# Mutations in a nanobody designed against an archaeal exosome protein

The target is an exosome protein from a Nitrososphaerota archaeon, possibly a single domain of it.

Target sequence: MAGNEIQSVEVSFFVHATEDESRLVRAVSSFFSLSEPEVEALEGHFGNRISHVTFRVTREGAARLFSRIVALLSGEETVAILGDRGRNIDERGALYLRFSKQELLAGRLVLAENDPVRLKLKPRGYLKGDPATFYAARLGRHPH

Starting nanobody, numbered sequentially along the chain: EVQLVESGGGLVQAGGSLRLSCVASGIMSDKVLYAWYRQPPGNERDWVATIVGNLKYYADSVKGRFTVSRDNAKNTLYLQMNSLEPEDTATYYCWDKDRAIWGQGTLVTVSS

Co-folded model of the target and the binder:
């Protein structure tokens, strides 16, 4: 009922030489209902291949994705996100969420810091007031 | 099957105070997000306040006047409402995010 307030979501992660890229891309794409990614080939310190995978979702798709994430986050995860606002919310109101690649392969959405699937959510326009209050109101919302 | 039951609503003059209670039939936890919402007559539910762990957040319209708190021993969520204005007239609901349940609501009417 409240209008869509998230303009875009960027989902990104690295694929290391020992990981199955197609499996990870499928799992992340399927879990978040994403389309085709951009894949950038990189090289590590020892010449090993690393892929940087990025999905971008805008407009109505971004709003739907945000609503789904909100529905899946527990109160405990919400405490973790809002409690470290300097790490998770920037001054322009973008929200950064970091989830376990391994748990996503198992179909579960679990916060993680090491080698995560990162989501960057950008709000529509400039947020007035405290961005943490903006997200507190929305992270607890019932998805009617 | 956990239920939430709000109470403490009523008629109060502008400038007055009320304390709403939301009693849960199950265990409340610091790890659960609880919120107060309100629905003014003829309008949609508006967010009022959130408590999760020791974090508390308030809508701008109530900040400084309303305080949310939780007493886990009593399985009760509170909303202390001070300096009430006629615009605060609404049915107030508590919300448990993790269980995805609402209470039945308690009506607050603020007269001028």
């Amino acid at each position: 009922m409240a209008g869509n307030e998230i303009q875009s979501v960027e989902v990104s992660f690295f694929v290391h030489a020992t990981e199955d890229e197609s499996r990870l891309v499928r799992a992340v794409s399927s879990f978040f209902s994403l389309s085709e990614p951009e894949v950038e080939a990189l090289e590590g310190h020892f010449g090993n291949r690393i892929s940087h995978v990025t999905f971008r979702v805008t407009r109505e798709g971004a709003a739907r994705l945000f609503s789904r994430i909100v529905a899946l986050l527990s109160g405990e995860e919400t405490v973790a996100i809002l409690g470290d606002r300097g790490r998770n919310i920037d001054e322009r109101g973008a929200l950064y969420l970091r989830f376990s690649k391994q748990e996503l392969l198992a179909g579960r959405l679990v916060l993680a810091e090491n080698d995560p699937v990162r989501l960057k959510l950008k709000p529509r326009g400039y947020l007035k007031g405290d961005p943490a209050t903006f997200y507190a109101a929305r992270l607890g919302r019932h998805p009617h | 099957e956990v239920q939430l039951v709000e109470s403490g609503g009523g008629l109060v003059q502008a400038g007055g105070s009320l304390r709403l209670s939301c009693v849960a039939s199950g265990i409340m936890s610091d790890k659960v997000l609880y919120a107060w919402y309100r629905q003014p007559p003829g309008n949609e539910r508006d967010w009022v306040a959130t408590i999760v762990g020791n974090l508390k957040y308030y809508a701008d319209s109530v900040k400084g006047r309303f305080t949310v708190s939780r007493d886990n021993a009593k399985n009760t969520l509170y909303l202390q409402m001070n300096s009430l204005e006629p615009e605060d007239t609404a049915t107030y609901y508590c919300w448990d995010k993790d269980r995805a349940i609402w209470g039945q609501g308690t009506l607050v009417t603020v007269s001028s």

All structures and binding effects here are model predictions, and experiments might show otherwise.

## Positions across the CDR loops

The first candidate combines V32L in CDR1, G53L in CDR2 and W95F in CDR3, and its interface with the target is predicted to bind worse. In the starting design, binder Val32 and Gly53 only graze target Gly75 and Val79, respectively. Binder Trp95 hydrogen-bonds to the backbone of target Gly140 and rests against His142. Phenylalanine lacks the ring NH for such a bond, and the leucines add bulk, but the candidate has no reliable bound pose and the cause cannot be assigned. The starting design remains the baseline.

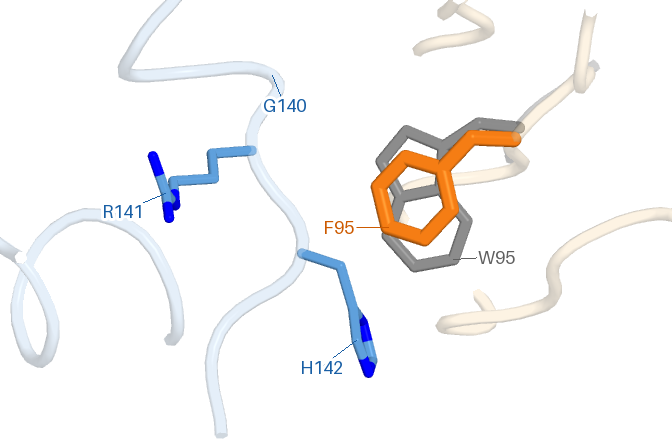
W95F beside target Gly140, Arg141 and His142, with the old side chain in gray, the new one in orange and target residues in blue. The close-ups each come from a single predicted structure, whose polar contacts are dashed; the text goes by what most predictions agree on, which may be fewer bonds.

Swapping in M28I in CDR1, with L55M and Y57F in CDR2, is predicted to make the nanobody a stronger binder. Binder position 28 has no lasting target contact as either residue. Leu55 lies against target Leu82, whereas the longer, flexible Met55 also reaches Val79 and Gly83 on the same helix. Phe57 keeps the tyrosine's contacts with target Leu82, Ala132, Thr133 and Ala136. Both CDR2 changes plausibly suit this largely nonpolar surface, although this comparison cannot divide the credit. All three mutations enter the baseline.

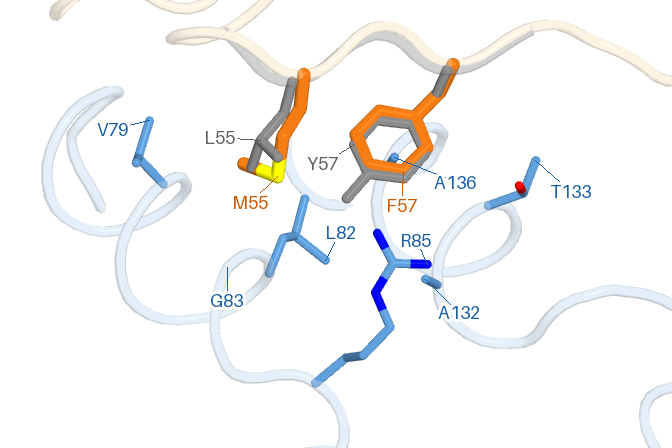
Y57F and L55M with target Val79, Leu82, Gly83, Arg85, Ala132, Thr133 and Ala136.

## CDR2 and the target helices

For the F57N candidate, in CDR2, the predicted strength of binding shrinks sharply. Binder Phe57 bridges two target helices, touching Leu82 on one and Ala132, Thr133 and Ala136 on the other. With asparagine, the binder cannot be placed with confidence. A short, polar amide is probably a poor substitute for a broad ring on this patch, and Phe57 stays.

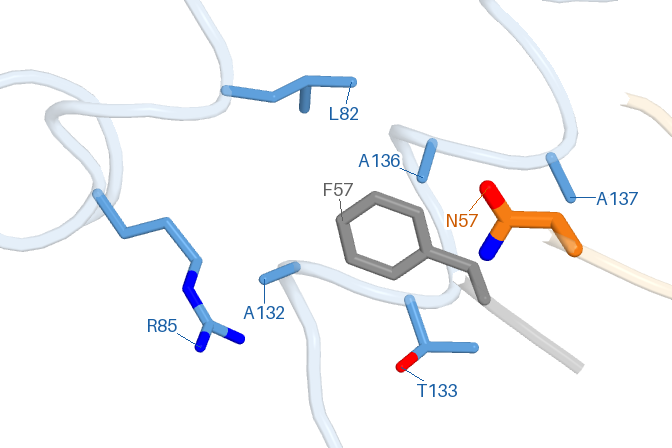
F57N with target Leu82, Arg85, Ala132, Thr133, Ala136 and Ala137.

The T50I candidate, also in CDR2, is predicted to bind the target about as well as the baseline. Binder Thr50 brushes target Ala136, and isoleucine extends this light contact to Ala137. Binder Tyr37, in the framework, also gains a hydrogen bond to the backbone of target Gly140. The added contacts bring no evident benefit, and the mutation is not kept.

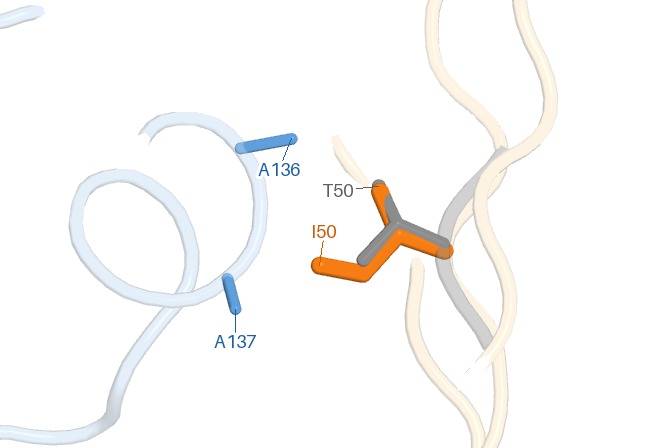
T50I near target Ala136 and Ala137.

The binder bearing G53A in CDR2 falls far below the baseline in predicted binding. Binder Gly53 makes only marginal contact with target Val79, yet adding a methyl group leaves no dependable pose. The loop may need a backbone conformation that favors glycine, or there may be no room for a side chain. Either explanation would also fit the earlier candidate containing G53L. Gly53 is retained.

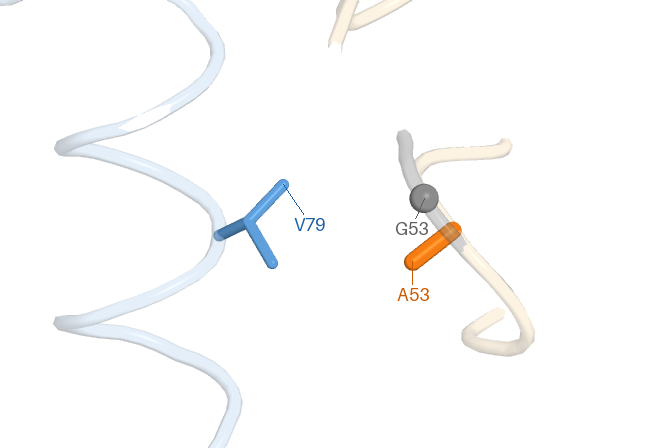
G53A next to target Val79.

## The helical patch and the region around target Gly140

For the candidate with T50N and F57G in CDR2 and D98V in CDR3, the interface is predicted to bind far worse. No credible pose emerges. Glycine removes the binder's ring from the patch around target Leu82, while Asn50 puts an amide where threonine skims Ala136. Valine replaces binder Asp98, which touches target Ser74 and hydrogen-bonds to the backbone of Gly75. Given F57N, losing the ring could be enough, but the effects are not separated. The baseline is unchanged.

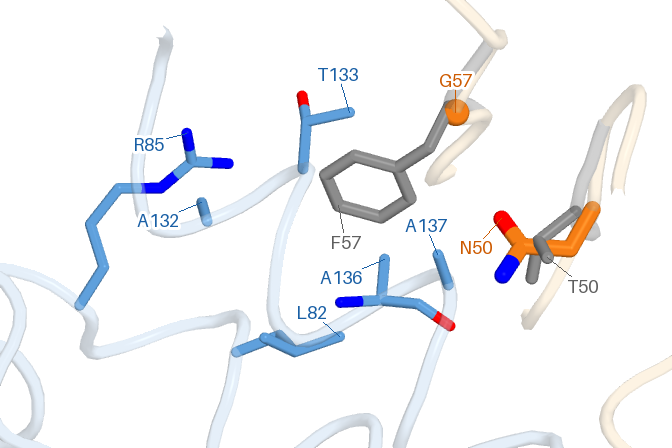
F57G and T50N, laid onto the earlier design's pose, with target Leu82, Arg85, Ala132, Thr133, Ala136 and Ala137.

Introducing L33I in CDR1, Y58S in CDR2 and W95F in CDR3 is expected to leave a much weaker binder. In the baseline, binder Leu33 sits against target Thr78 and Gly140, and Tyr58 scarcely reaches Thr133. The candidate has no trustworthy pose. Isoleucine moves the branch point closer to the backbone, and Phe95 again gives up the donor for the hydrogen bond to target Gly140. Either could matter, but no mutation is isolated and none is kept.

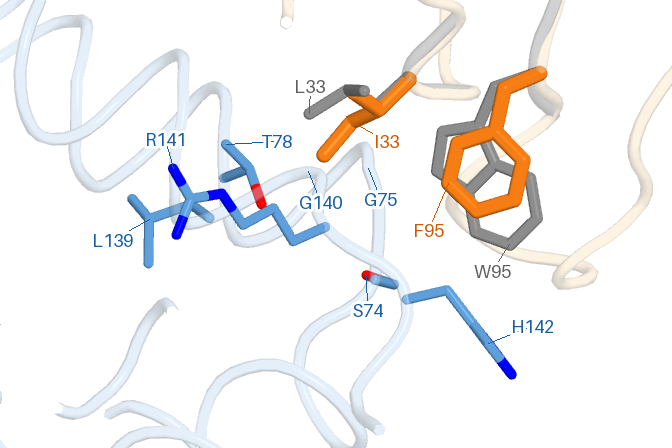
L33I and W95F, laid onto the earlier design's pose, with target Ser74, Gly75, Thr78, Leu139, Gly140, Arg141 and His142.

With F57V in CDR2, the computed strength of binding declines. Binder Val57 still meets target Thr133 and Ala136 and adds Ala137, but loses Leu82 and Ala132. Binder Met55 trades target Val79 and Gly83 for Ala136, and framework Trp47 trades Thr133 for Arg141. Binder Tyr37 gains a hydrogen bond to the backbone of target His142. Valine is nonpolar but seems too short to span both helices, and the contacts shift away from the one bearing Leu82. Phe57 remains.

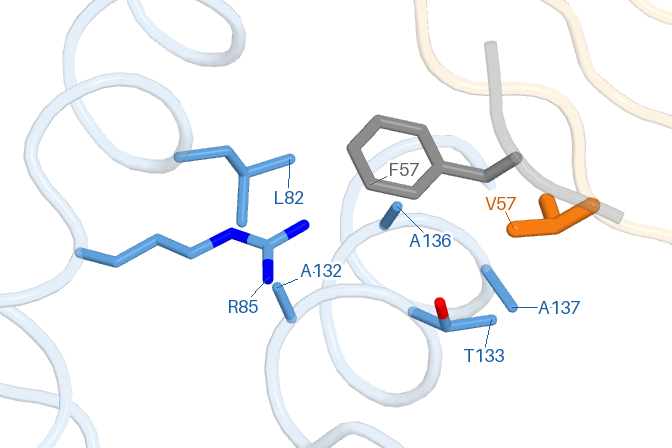
F57V with target Leu82, Arg85, Ala132, Thr133, Ala136 and Ala137.

The candidate with L33K in CDR1, F57V in CDR2 and K97M in CDR3 binds far worse, according to the prediction. Its position on the target is unresolved. In the baseline, binder Lys97 hydrogen-bonds to the backbones of target Val70 and Leu73 and lies along Val70, Leu139 and Gly140. Methionine has a similar reach but no amino group to donate to backbone carbonyls. Lys33 also brings a charge to the site by target Thr78 and Gly140. F57V alone costs less, so one or both of the other mutations probably add to the loss. All three are dropped.

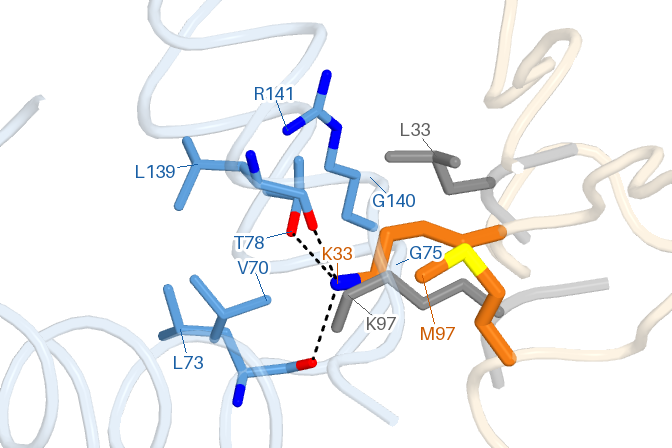
L33K and K97M with target Val70, Leu73, Gly75, Thr78, Leu139, Gly140 and Arg141.

The binder carrying L33W in CDR1, Y58L in CDR2 and W95Y in CDR3 is predicted to underperform the baseline by a wide margin. Again there is no reliable pose. Tryptophan may crowd the space that binder Leu33 occupies beside target Thr78 and Gly140. Tyr95 can donate a hydrogen bond, but from a different position than the tryptophan NH, so it may miss Gly140. Leu58 alters a residue with only faint contact to target Thr133. These effects cannot be distinguished, and the baseline stands.

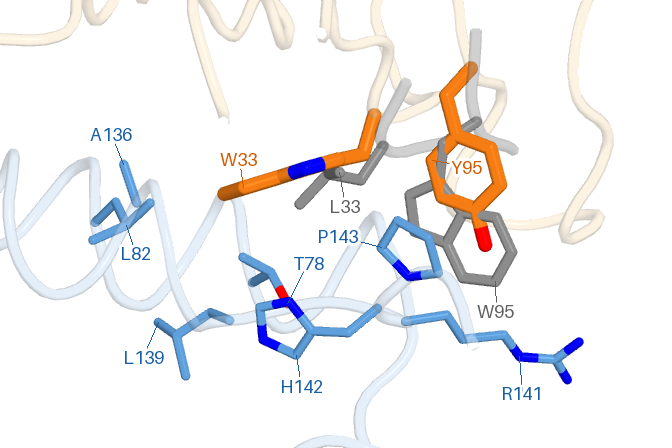
L33W and W95Y with target Thr78, Leu82, Ala136, Leu139, Arg141, His142 and Pro143.

## CDR2 around target Leu82 and Thr133

For the F57Y candidate, which restores the starting residue in CDR2, the interface is predicted to bind worse. The ring still contacts target Leu82, Ala132, Thr133 and Ala136. Elsewhere, binder Val52 loses its packing with target Gly75, Lys97 with Val70, and Asp98 with Ser74. The hydroxyl may fit this patch poorly and disturb how the binder sits. Phe57 stays, and the comparison suggests that Y57F contributes to the earlier gain.

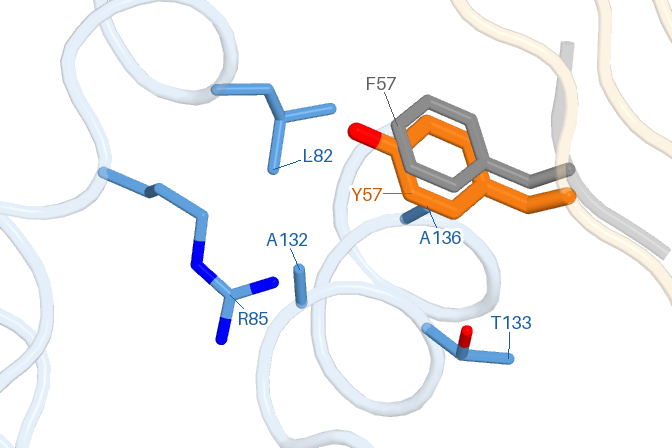
F57Y with target Leu82, Arg85, Ala132, Thr133 and Ala136.

Swapping in Y58S alone, in CDR2, is predicted to give a stronger binder. Tyrosine and serine both make only glancing contact with target Thr133, so the contacts do not explain the gain. The result suggests that the earlier loss with L33I, Y58S and W95F arises from one or both of the other mutations. Ser58 joins the baseline.

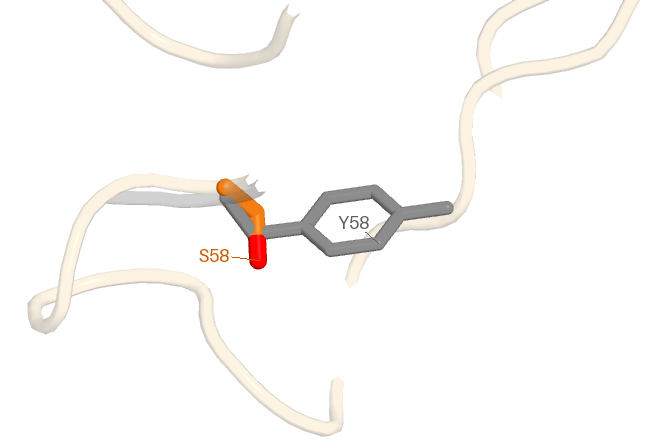
Y58S, with no target residue close enough to be drawn.

With M55I and F57W in CDR2 and W95L in CDR3, the predicted strength of binding drops steeply. No convincing pose is found. Isoleucine may lack the reach of binder Met55 across target Val79, Leu82 and Gly83, and Trp57 may be too large for the phenylalanine's site. Leu95 has neither a side-chain donor for target Gly140 nor a ring to lay against His142. Any of these could be responsible, and none is carried forward.

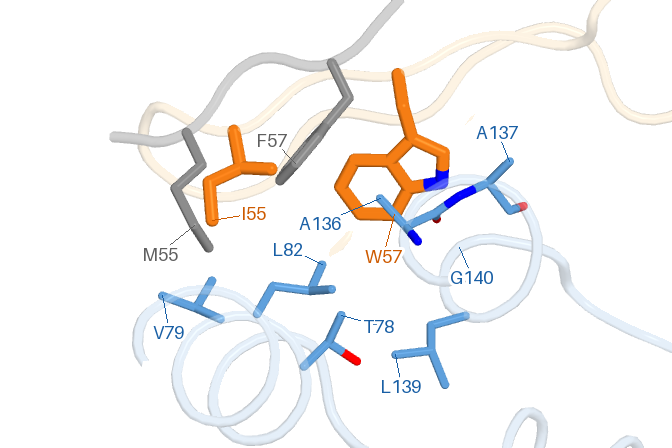
F57W and M55I with target Thr78, Val79, Leu82, Ala136, Ala137, Leu139 and Gly140.

## CDR1 around target Glu76 and Thr78

The K31L candidate, in CDR1, is predicted to bind the target much less well. Binder Lys31 forms a backbone-to-backbone hydrogen bond with target Glu76. Leucine could in principle keep that bond, so the contact does not explain why the candidate lacks a reliable pose. Lysine may favor the required loop shape, or its charge may complement the nearby glutamate. Lys31 is kept.

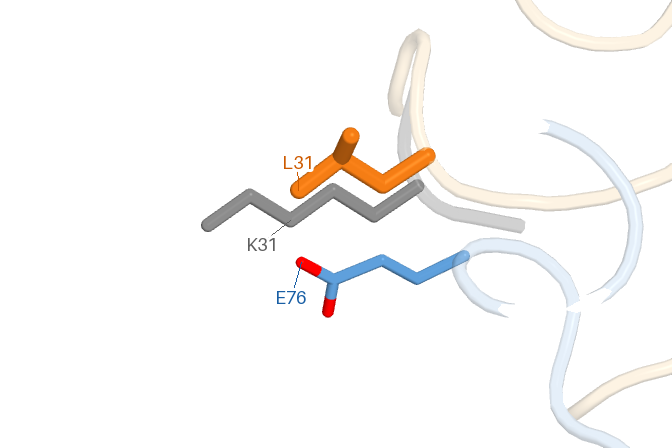
K31L beside target Glu76.

The binder bearing L33N in CDR1 outperforms the baseline in predicted binding. Binder Leu33 presses against target Thr78 and Gly140, whereas asparagine lightly touches these along with Gly75 and Leu139. Binder Val52 gains contact with target Thr78, while Lys97 loses a hydrogen bond to the backbone of Leu139. A compact polar residue may let the neighboring CDR2 settle closer. This reading is compatible with the isoleucine, lysine and tryptophan candidates, although each carries other mutations. Asn33 is adopted.

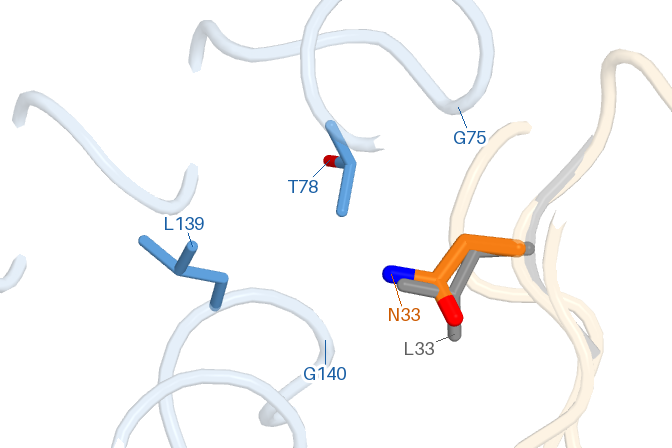
L33N with target Gly75, Thr78, Leu139 and Gly140.

## The complex and the target's preferences

The best design overall carries M28I, L33N, L55M, Y57F and Y58S. It is predicted to bind far better than the starting nanobody, with moderate confidence in the modelled interface.

Final sequence: EVQLVESGGGLVQAGGSLRLSCVASGIISDKVNYAWYRQPPGNERDWVATIVGNMKFSADSVKGRFTVSRDNAKNTLYLQMNSLEPEDTATYYCWDKDRAIWGQGTLVTVSS

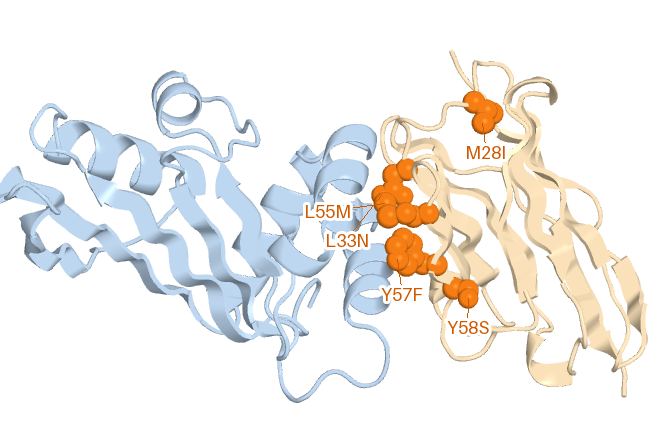
The whole final complex, with the target in pale blue, the binder in pale orange and side chains that differ from the start as orange spheres.

The predictions favor nonpolar coverage of the target helices. Binder Phe57 spans target Leu82, Ala132, Thr133 and Ala136, and is preferred to tyrosine, valine and especially asparagine. Beside it, binder Met55 covers target Val79, Leu82 and Gly83, Val52 covers Gly75, Thr78 and Val79, and Trp47 covers Thr133 and Ala137. The individual value of Met55 is not established.

The favored designs also hydrogen-bond to the target backbone: binder Lys31 to Glu76 through its own backbone, Trp95 to Gly140, Lys97 to Val70 and Leu73, and Asp98 to Gly75. Binder Trp95 and Trp102 add aromatic contact with target His142. Every candidate that replaces Trp95, Lys97 or Asp98 is predicted to bind worse, though always with other mutations present.

Among the lightly contacting binder positions, the predictions favor small polar residues at 33 and 58 and glycine at 53, with no clear preference between threonine and isoleucine at 50. They argue against adding a side chain at 53, putting leucine in place of Lys31, or removing the aromatic ring at 57.